Substitutions in a helical minibinder designed against a secreted protein

Target sequence: MTSAAERPLLFLDVDGPLIPFGTSPDHPQAAATGAPTPADQGNPLLERLDPGIGPRLLALGCDLVWATTWMEKANEVVAPRIGLPNLPVADWPDTAADAGPDPRGLHWKTRRLVEWAAGRPFIWVDDEISSMDRLWVAAQHPGPSLLHRVEPARGLTDADLSAITDWLDLVTPR

Starting binder sequence: MTREEKEEKYLSFGSEAKFRWYFLGEPPPPPTLKEFLEMFLDISKEILENPKVLEEKRKAIEKGVKQVKEYLKKQ

Predicted structure:
């Protein structure tokens, strides 16, 4: 009847989508501007994680993949705090981390994520997505894609998850 | 902030650029319009070198390239 269909991939960043930072109109003090004191050496940014977001991400029906400079630490530190299992981790060449800003405006993840997807439908959730990323992916990726930018000061919101669900409904026939 | 404190936060925050912007108030400068359009031309050149790009996408990108080049000549 139908061929075996692969689930869409969802490439998930940590800083921004899961750990909000920066200033927003609603929460101007969301960005910490001071150093933590020595007596309080925990990572206060991890307290910003929403422990309920993981089950909501799983409910999307995508194959989740870490796409973050946290690399495997996302599984060790972030996943258990938000109710995710261990996820595959997109890897980067060692030199990618040492490259300065891309002068062409393309995010340093973009080419690698398209390679990782290998033609599968995918969603990319990140706070750093530009018009150049959208142009490049639309031309270079043969399947459907959603480059979903999240406001870093807010992180993933109900509106973001609804938009992702709406897109999935359009590209994944029932 | 000490070097050790910056390194600790950098590891937990994910990137030096984000760390500098949100903790030190040092955002990267945005591109000018001219720089933005030149980035478009560079990316478009890369795309157009791929023989697998669908013809309708190729034509749309070539049209955009022509328009951007005409705009930049008038500057």

The starting design, a 75-residue minibinder, met the secreted protein in two regions. Its first helix lay against target F21, near the acidic D127 and E128. Its second and third helices covered a target surface formed by M132, L135, W136 and A139, bordered by R104 and R111. No design was made or assayed, and all structures and binding effects are computed predictions. Each round modified the best design so far, and substitutions always refer to binder residues.

Round 1 introduced F13->K/F19->Y/W21->R into the first helix. Binder F13 had rested against target F21, while F19 and W21 had no stable contacts. The change was predicted to help binding and was kept. The binder repositioned: R21 formed a salt bridge with target E128, Y19 met target A30, and K13 grazed target A97. Placing a cation beside the acidic patch plausibly helped, although no single substitution could be credited.

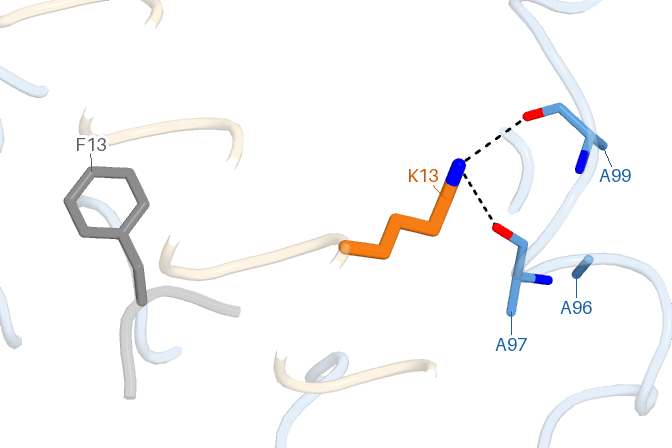
F13->K near target A96, A97 and A99, with the old binder laid onto the new pose, the old side chain gray, the new one orange and target residues blue. These views use one predicted model apiece and draw its polar contacts as dashes; the text follows the consensus of the predictions, so the two can differ.

Round 2 tested K18->E/S44->R. Binder K18 had formed salt bridges with target D13 and D127 and a hydrogen bond to the D15 backbone, whereas S44 only brushed target L135. With this pair introduced, predicted binding was greatly weakened. The variant could not be placed reliably. Repulsion between glutamate and the target's aspartates was a likely cause, but R44 may have contributed.

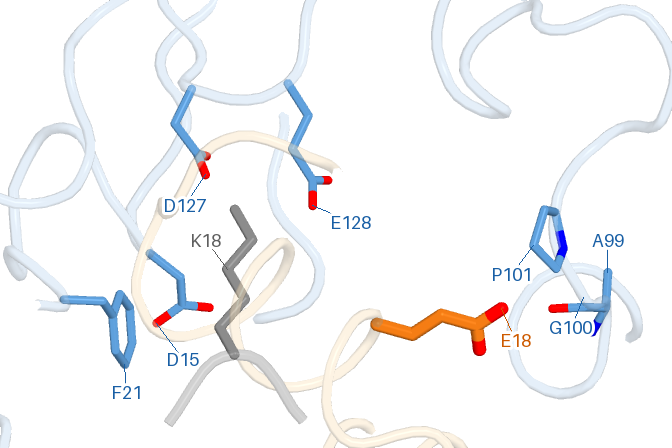
K18->E near target D15, F21, D127 and E128, with the variant laid onto the earlier design's pose.

Round 3 made K18->M alone, replacing the lysine that paired with target D13 and D127. The variant showed reduced predicted binding. Methionine retained contact with target D15, F21 and E128 but formed no salt bridges or hydrogen bond. In this pose, nonpolar contact apparently did not make up for the lost charge.

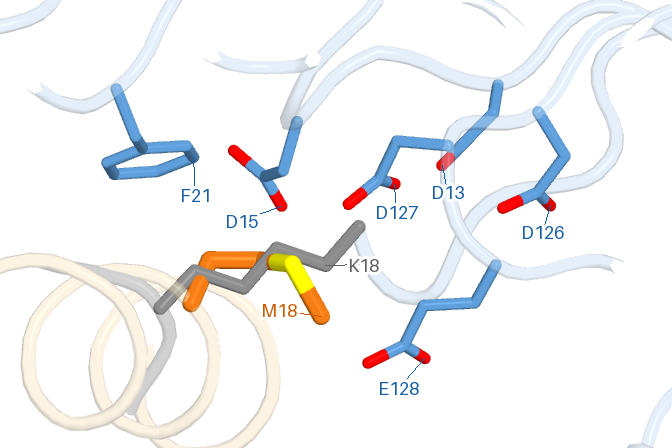
K18->M beside target D13, D15, F21 and D127.

Round 4 combined Y22->E/E46->Y. Binder Y22 had lain against target F21 and P152, and E46 had paired with target R104 and R111 and hydrogen-bonded to W136. The change was predicted to hurt binding severely, and no dependable pose emerged. Losing either the aromatic contact or the salt bridges could have been responsible.

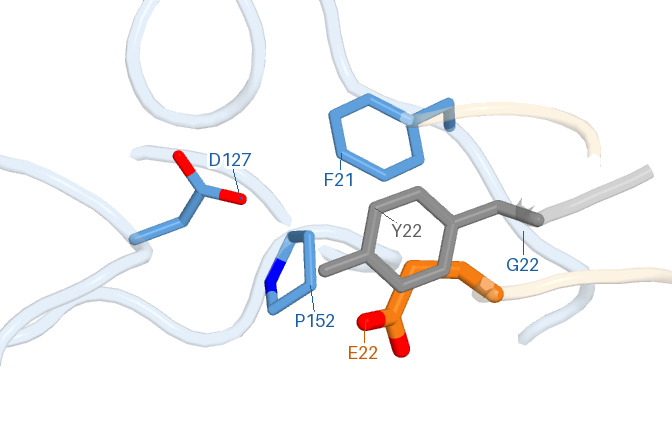
Y22->E beside target F21, G22, D127 and P152.

Round 5 introduced F36->I/F40->M in the second helix, where the phenylalanines had touched target M132 and L135, respectively. Modelled binding was weakened, and the binder's placement became uncertain. Both replacements were hydrophobic, so ring size or shape may have mattered at one or both positions.

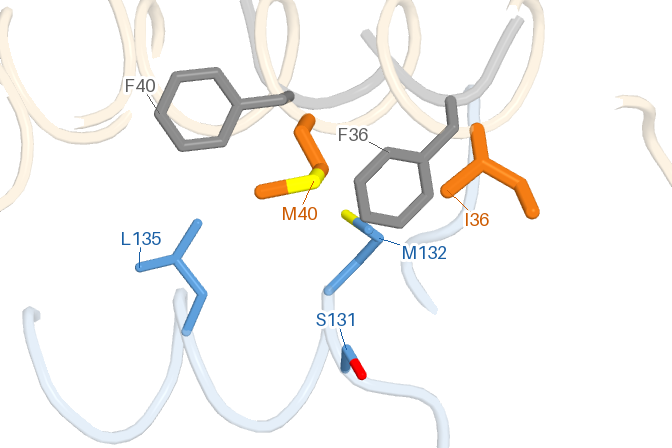
F36->I/F40->M beside target S131, M132 and L135.

Round 6 tested K13->H/Y19->F/R21->E. The original binder residues had, in order, grazed target A97, touched A30 and paired with E128. The variant showed reduced predicted binding. In a shifted pose, H13 had no lasting contact, F19 met target F21 and L45, and E21 sat near target E128. Turning an attractive charge pair into a repulsive one was the most evident liability, though it was not tested alone.

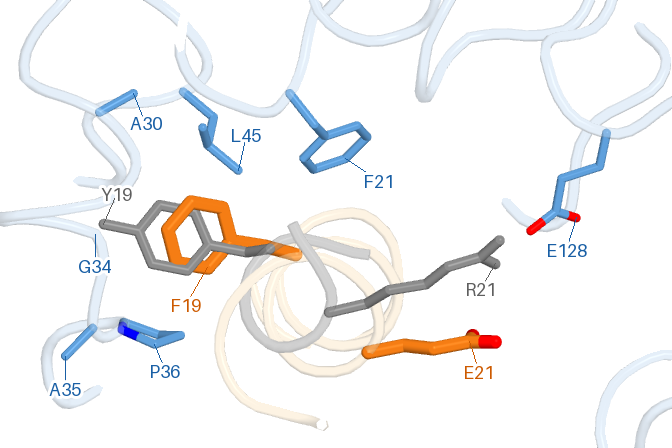
Y19->F/R21->E among target F21, A30, L45 and E128.

Round 7 made V53->I in the loop after the second helix, where valine had lightly touched target A139 and Q140. The change was predicted to help binding and was carried forward. Isoleucine touched the same residues just as lightly, while binder M39 gained contact with target M132. The larger side chain may have steadied the loop, but the contacts did not clearly explain the gain.

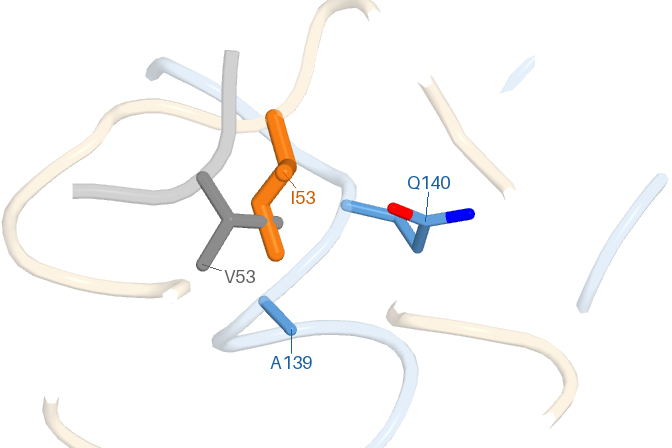
V53->I beside target A139 and Q140.

Round 8 tested E7->T/E35->M. Binder E7 had skimmed target T69, M71, E72 and K73, and E35 had no regular partner. Predicted binding was essentially unchanged, and the pair was not kept. Neither new residue engaged the target, consistent with both positions being peripheral in this pose.

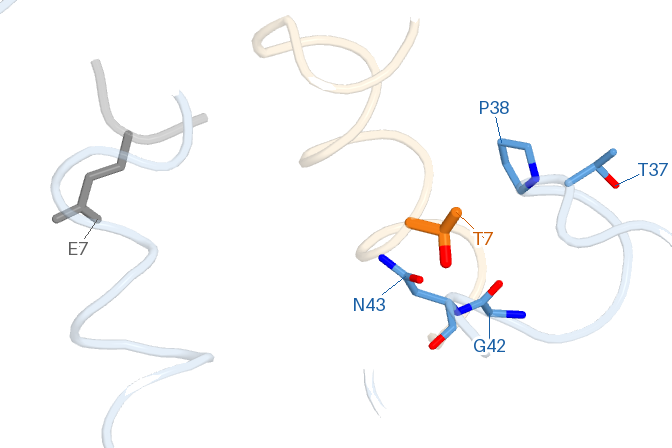
E7->T near target T37, P38, G42 and N43, with the old binder laid onto the new pose.

Round 9 introduced M1->L/L11->T/K57->E. Binder M1 had brushed target D94, L11 had rested on target T69 and W70, and K57 had hydrogen-bonded to the backbone of target A138 and H141. The variant showed sharply reduced predicted binding. T11 touched target W70 and K73, while L1 and E57 made no sustained contact. Glutamate cannot donate hydrogen bonds to backbone carbonyls, which may explain part of the loss, as may the smaller side chain at position 11.

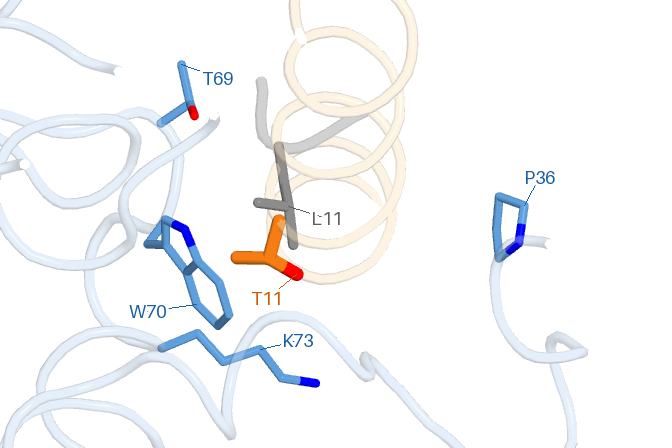
L11->T beside target P36, T69, W70 and K73.

Round 10 combined P27->Y/M39->N. Binder P27 had no consistent target contact, and M39 had lain against target R104 and M132. The change was predicted to help binding, and both substitutions were retained. The pose moved, and N39 hydrogen-bonded to the target P103 backbone while still touching R104. Binder K18 also gained a salt bridge to target D126. Asparagine may have suited this polar edge, although an indirect effect of Y27, which stayed off the target, remained possible.

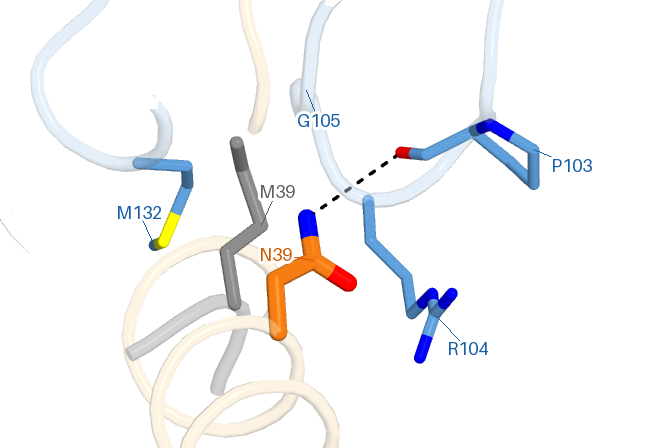
M39->N beside target P103, R104, G105 and M132.

Round 11 made I43->L, at a binder position contacting target R104, L106 and L135. With leucine in place, computed binding was weakened. The new side chain kept target L106 but exchanged R104 and L135 for M132 and W136, and binder K18 lost its bridge to target D126. Since the two residues are isomers, the result suggested a preference for isoleucine's branching.

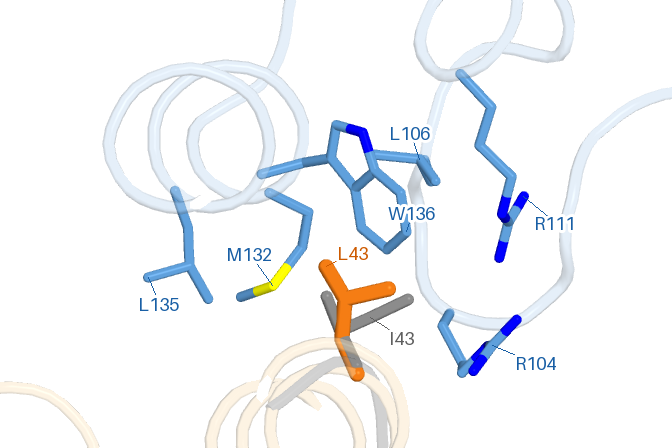
I43->L among target R104, L106, M132, L135 and W136.

Round 12 tested F36->Y, where the binder's ring had rested against target S131 and M132. The variant showed about the same predicted binding and was not adopted. Tyrosine preserved both contacts and added a hydrogen bond to target S131. That bond may have done little more than replace one with water.

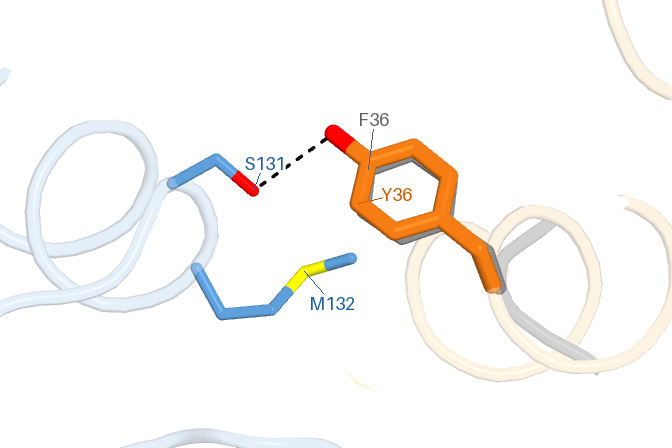
F36->Y beside target S131 and M132.

Round 13 made I53->N, replacing a binder residue in slight contact with target A139 and Q140. The change was predicted to hurt binding substantially. Asparagine retained the same marginal contacts, but the pose shifted and the bridge from binder K18 to target D126 disappeared. Isoleucine, valine and asparagine thus fell in order of hydrophobicity, suggesting a role in the binder's own packing that target contacts did not reveal.

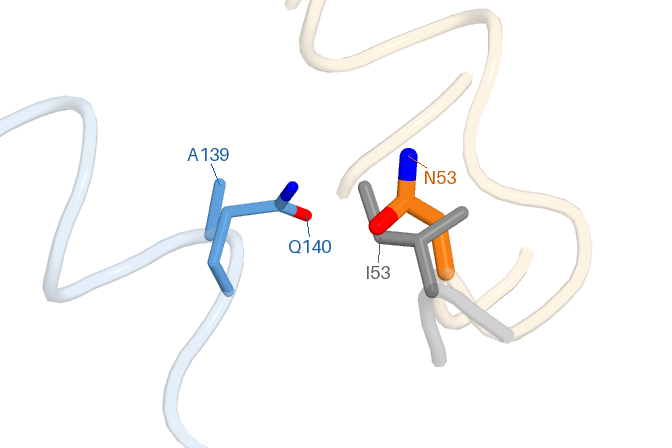
I53->N beside target A139 and Q140.

Round 14 introduced K57->V in the third helix. The lysine had touched target A138 and A139 and hydrogen-bonded to the backbone of A138 and H141. Predicted binding was weakened. Valine reached only target A139 and formed neither bond. Carbonyls are exposed where this target helix ends, and they probably favored a long hydrogen-bond donor.

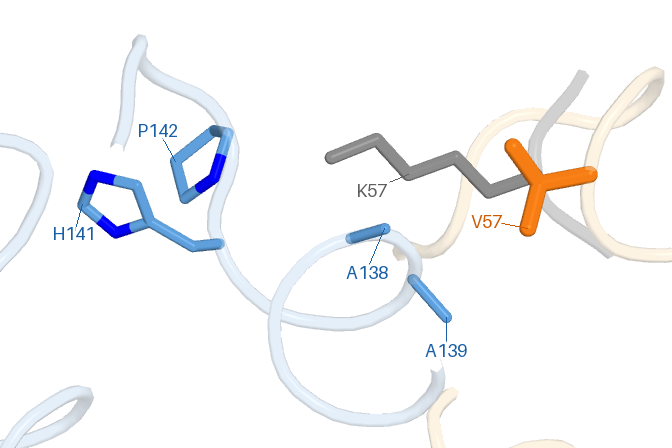
K57->V beside target A138, A139, H141 and P142.

Round 15 combined K18->M/N39->I. Binder K18 had paired with target D13, D126 and D127, and N39 had bonded to the target P103 backbone. The variant showed reduced predicted binding. In an altered pose, M18 touched target D15 and F21, and I39 touched target R104 and M132. Both positions lost their polar interactions, but K18->M had already been unfavorable alone, so the cost of I39 was unclear.

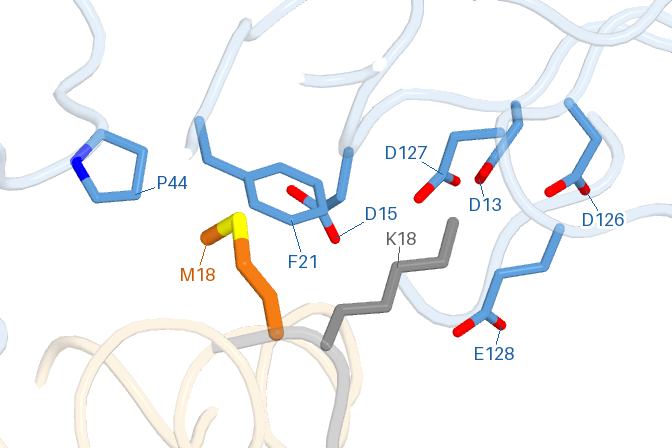
K18->M near target D13, D15, F21, D126 and D127.

Round 16 tested R3->N/K57->R. Binder R3 had sat near the like-charged target R48, and K57 had bonded to the backbone of target A138 and H141. The change was predicted to be neutral for binding and was not kept. N3 made no stable contact, while R57 preserved the backbone bonds and added others to target A139 and P142. Arginine appeared able to fill the lysine's donor role without a net advantage for the pair.

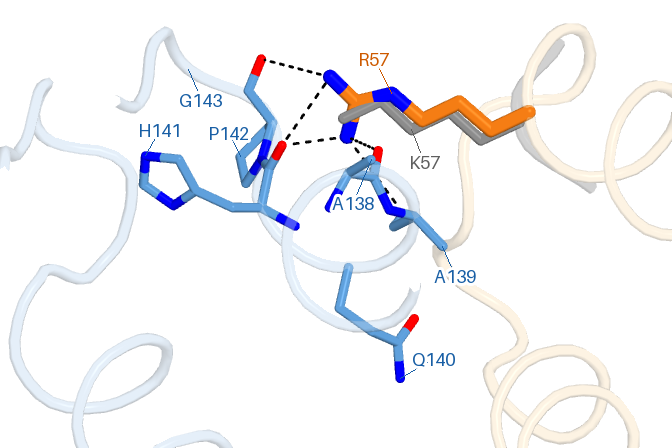
K57->R beside target A138, A139, H141 and P142.

Round 17 introduced S12->K/K18->M. Binder S12 had grazed target T69 and W70, and K18 had paired with target D13, D126 and D127. With these substitutions, predicted binding was improved, and both were kept. The pose shifted, placing M18 against target F21 and P44. K12 had no persistent contact, but binder M1 now touched target D94, and binder K6 engaged target D91 and the W92 backbone. Because K18->M had accompanied losses in rounds 3 and 15, K12 may have promoted an arrangement in which methionine fitted and new contacts offset the missing salt bridges. S12->K was not tested alone.

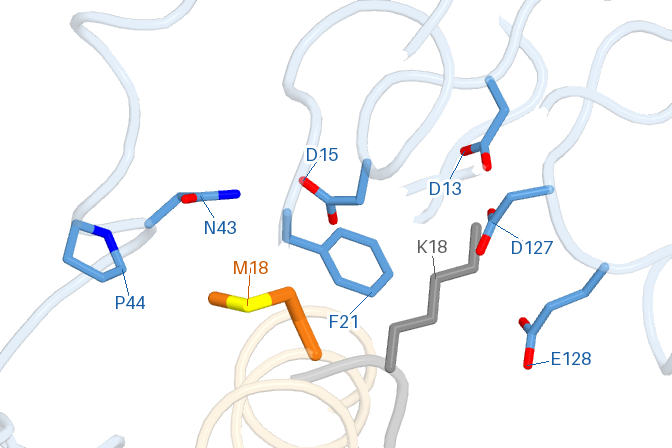
K18->M near target D15, F21, N43, P44 and D127.

Round 18 made K6->I. Binder K6 had formed salt bridges with target D91 and D94 and a hydrogen bond to the W92 backbone. The variant showed greatly reduced predicted binding. The binder moved, I6 met target N43, and binder M1, E7 and K9 lost their respective contacts with target D94, M71 and A97. The lysine had probably anchored this end of the helix to the acidic loop.

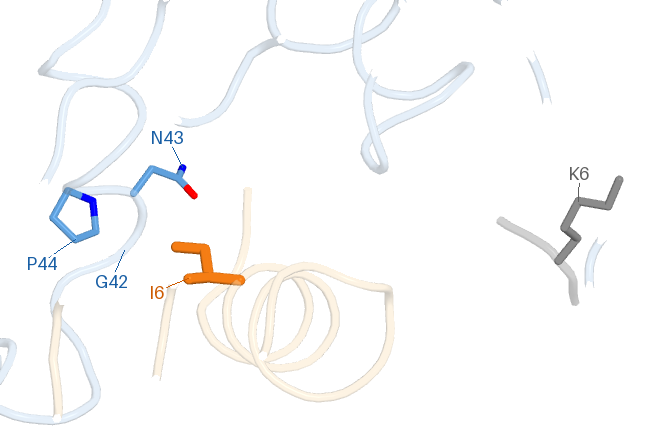
K6->I near target G42, N43 and P44, with the old binder laid onto the new pose.

The best design overall came from round 17 and carried S12->K/F13->K/K18->M/F19->Y/W21->R/P27->Y/M39->N/V53->I. It was predicted to bind far better than the starting design, and its interface was modelled with confidence.

Final binder sequence: MTREEKEEKYLKKGSEAMYRRYFLGEYPPPPTLKEFLENFLDISKEILENPKILEEKRKAIEKGVKQVKEYLKKQ

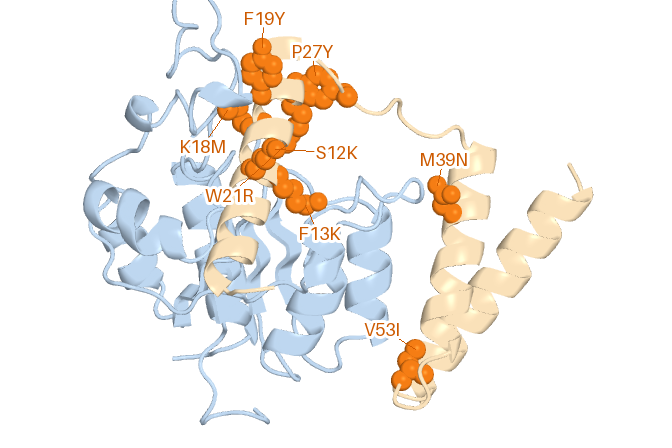
The whole final complex, with the target pale blue, the binder pale orange and side chains that differ from the start as orange spheres.

Along the first helix, the predictions favored positive residues facing the target's acidic loops. Binder K6 paired with target D91 and D94, and binder R21 with target D127 and E128, although only K6 was tested alone. Position 18 depended on context: lysine was preferred when it reached the target's aspartates, and methionine was favored only alongside K12, in a shifted pose. Variants with glutamate at 18, 21 or 22 all fared worse. Binder Y22 lay against target F21, and Y10, which was never varied, nestled among target M71, W92 and W108.

Along the second helix and beyond, the predictions favored closely fitted hydrophobic residues with polar partners at the edges. These were an aromatic ring at binder position 36, F40 and I43 over target M132 and L135, and isoleucine at 53. Binder N39 and E46 lay by target R104, while lysine or arginine at binder position 57 supplied hydrogen bonds to the target backbone at A138 and H141. The clearest single substitutions to avoid, by these predictions, were a nonpolar residue at 6, a polar one at 53, a short nonpolar one at 57 and leucine at 43.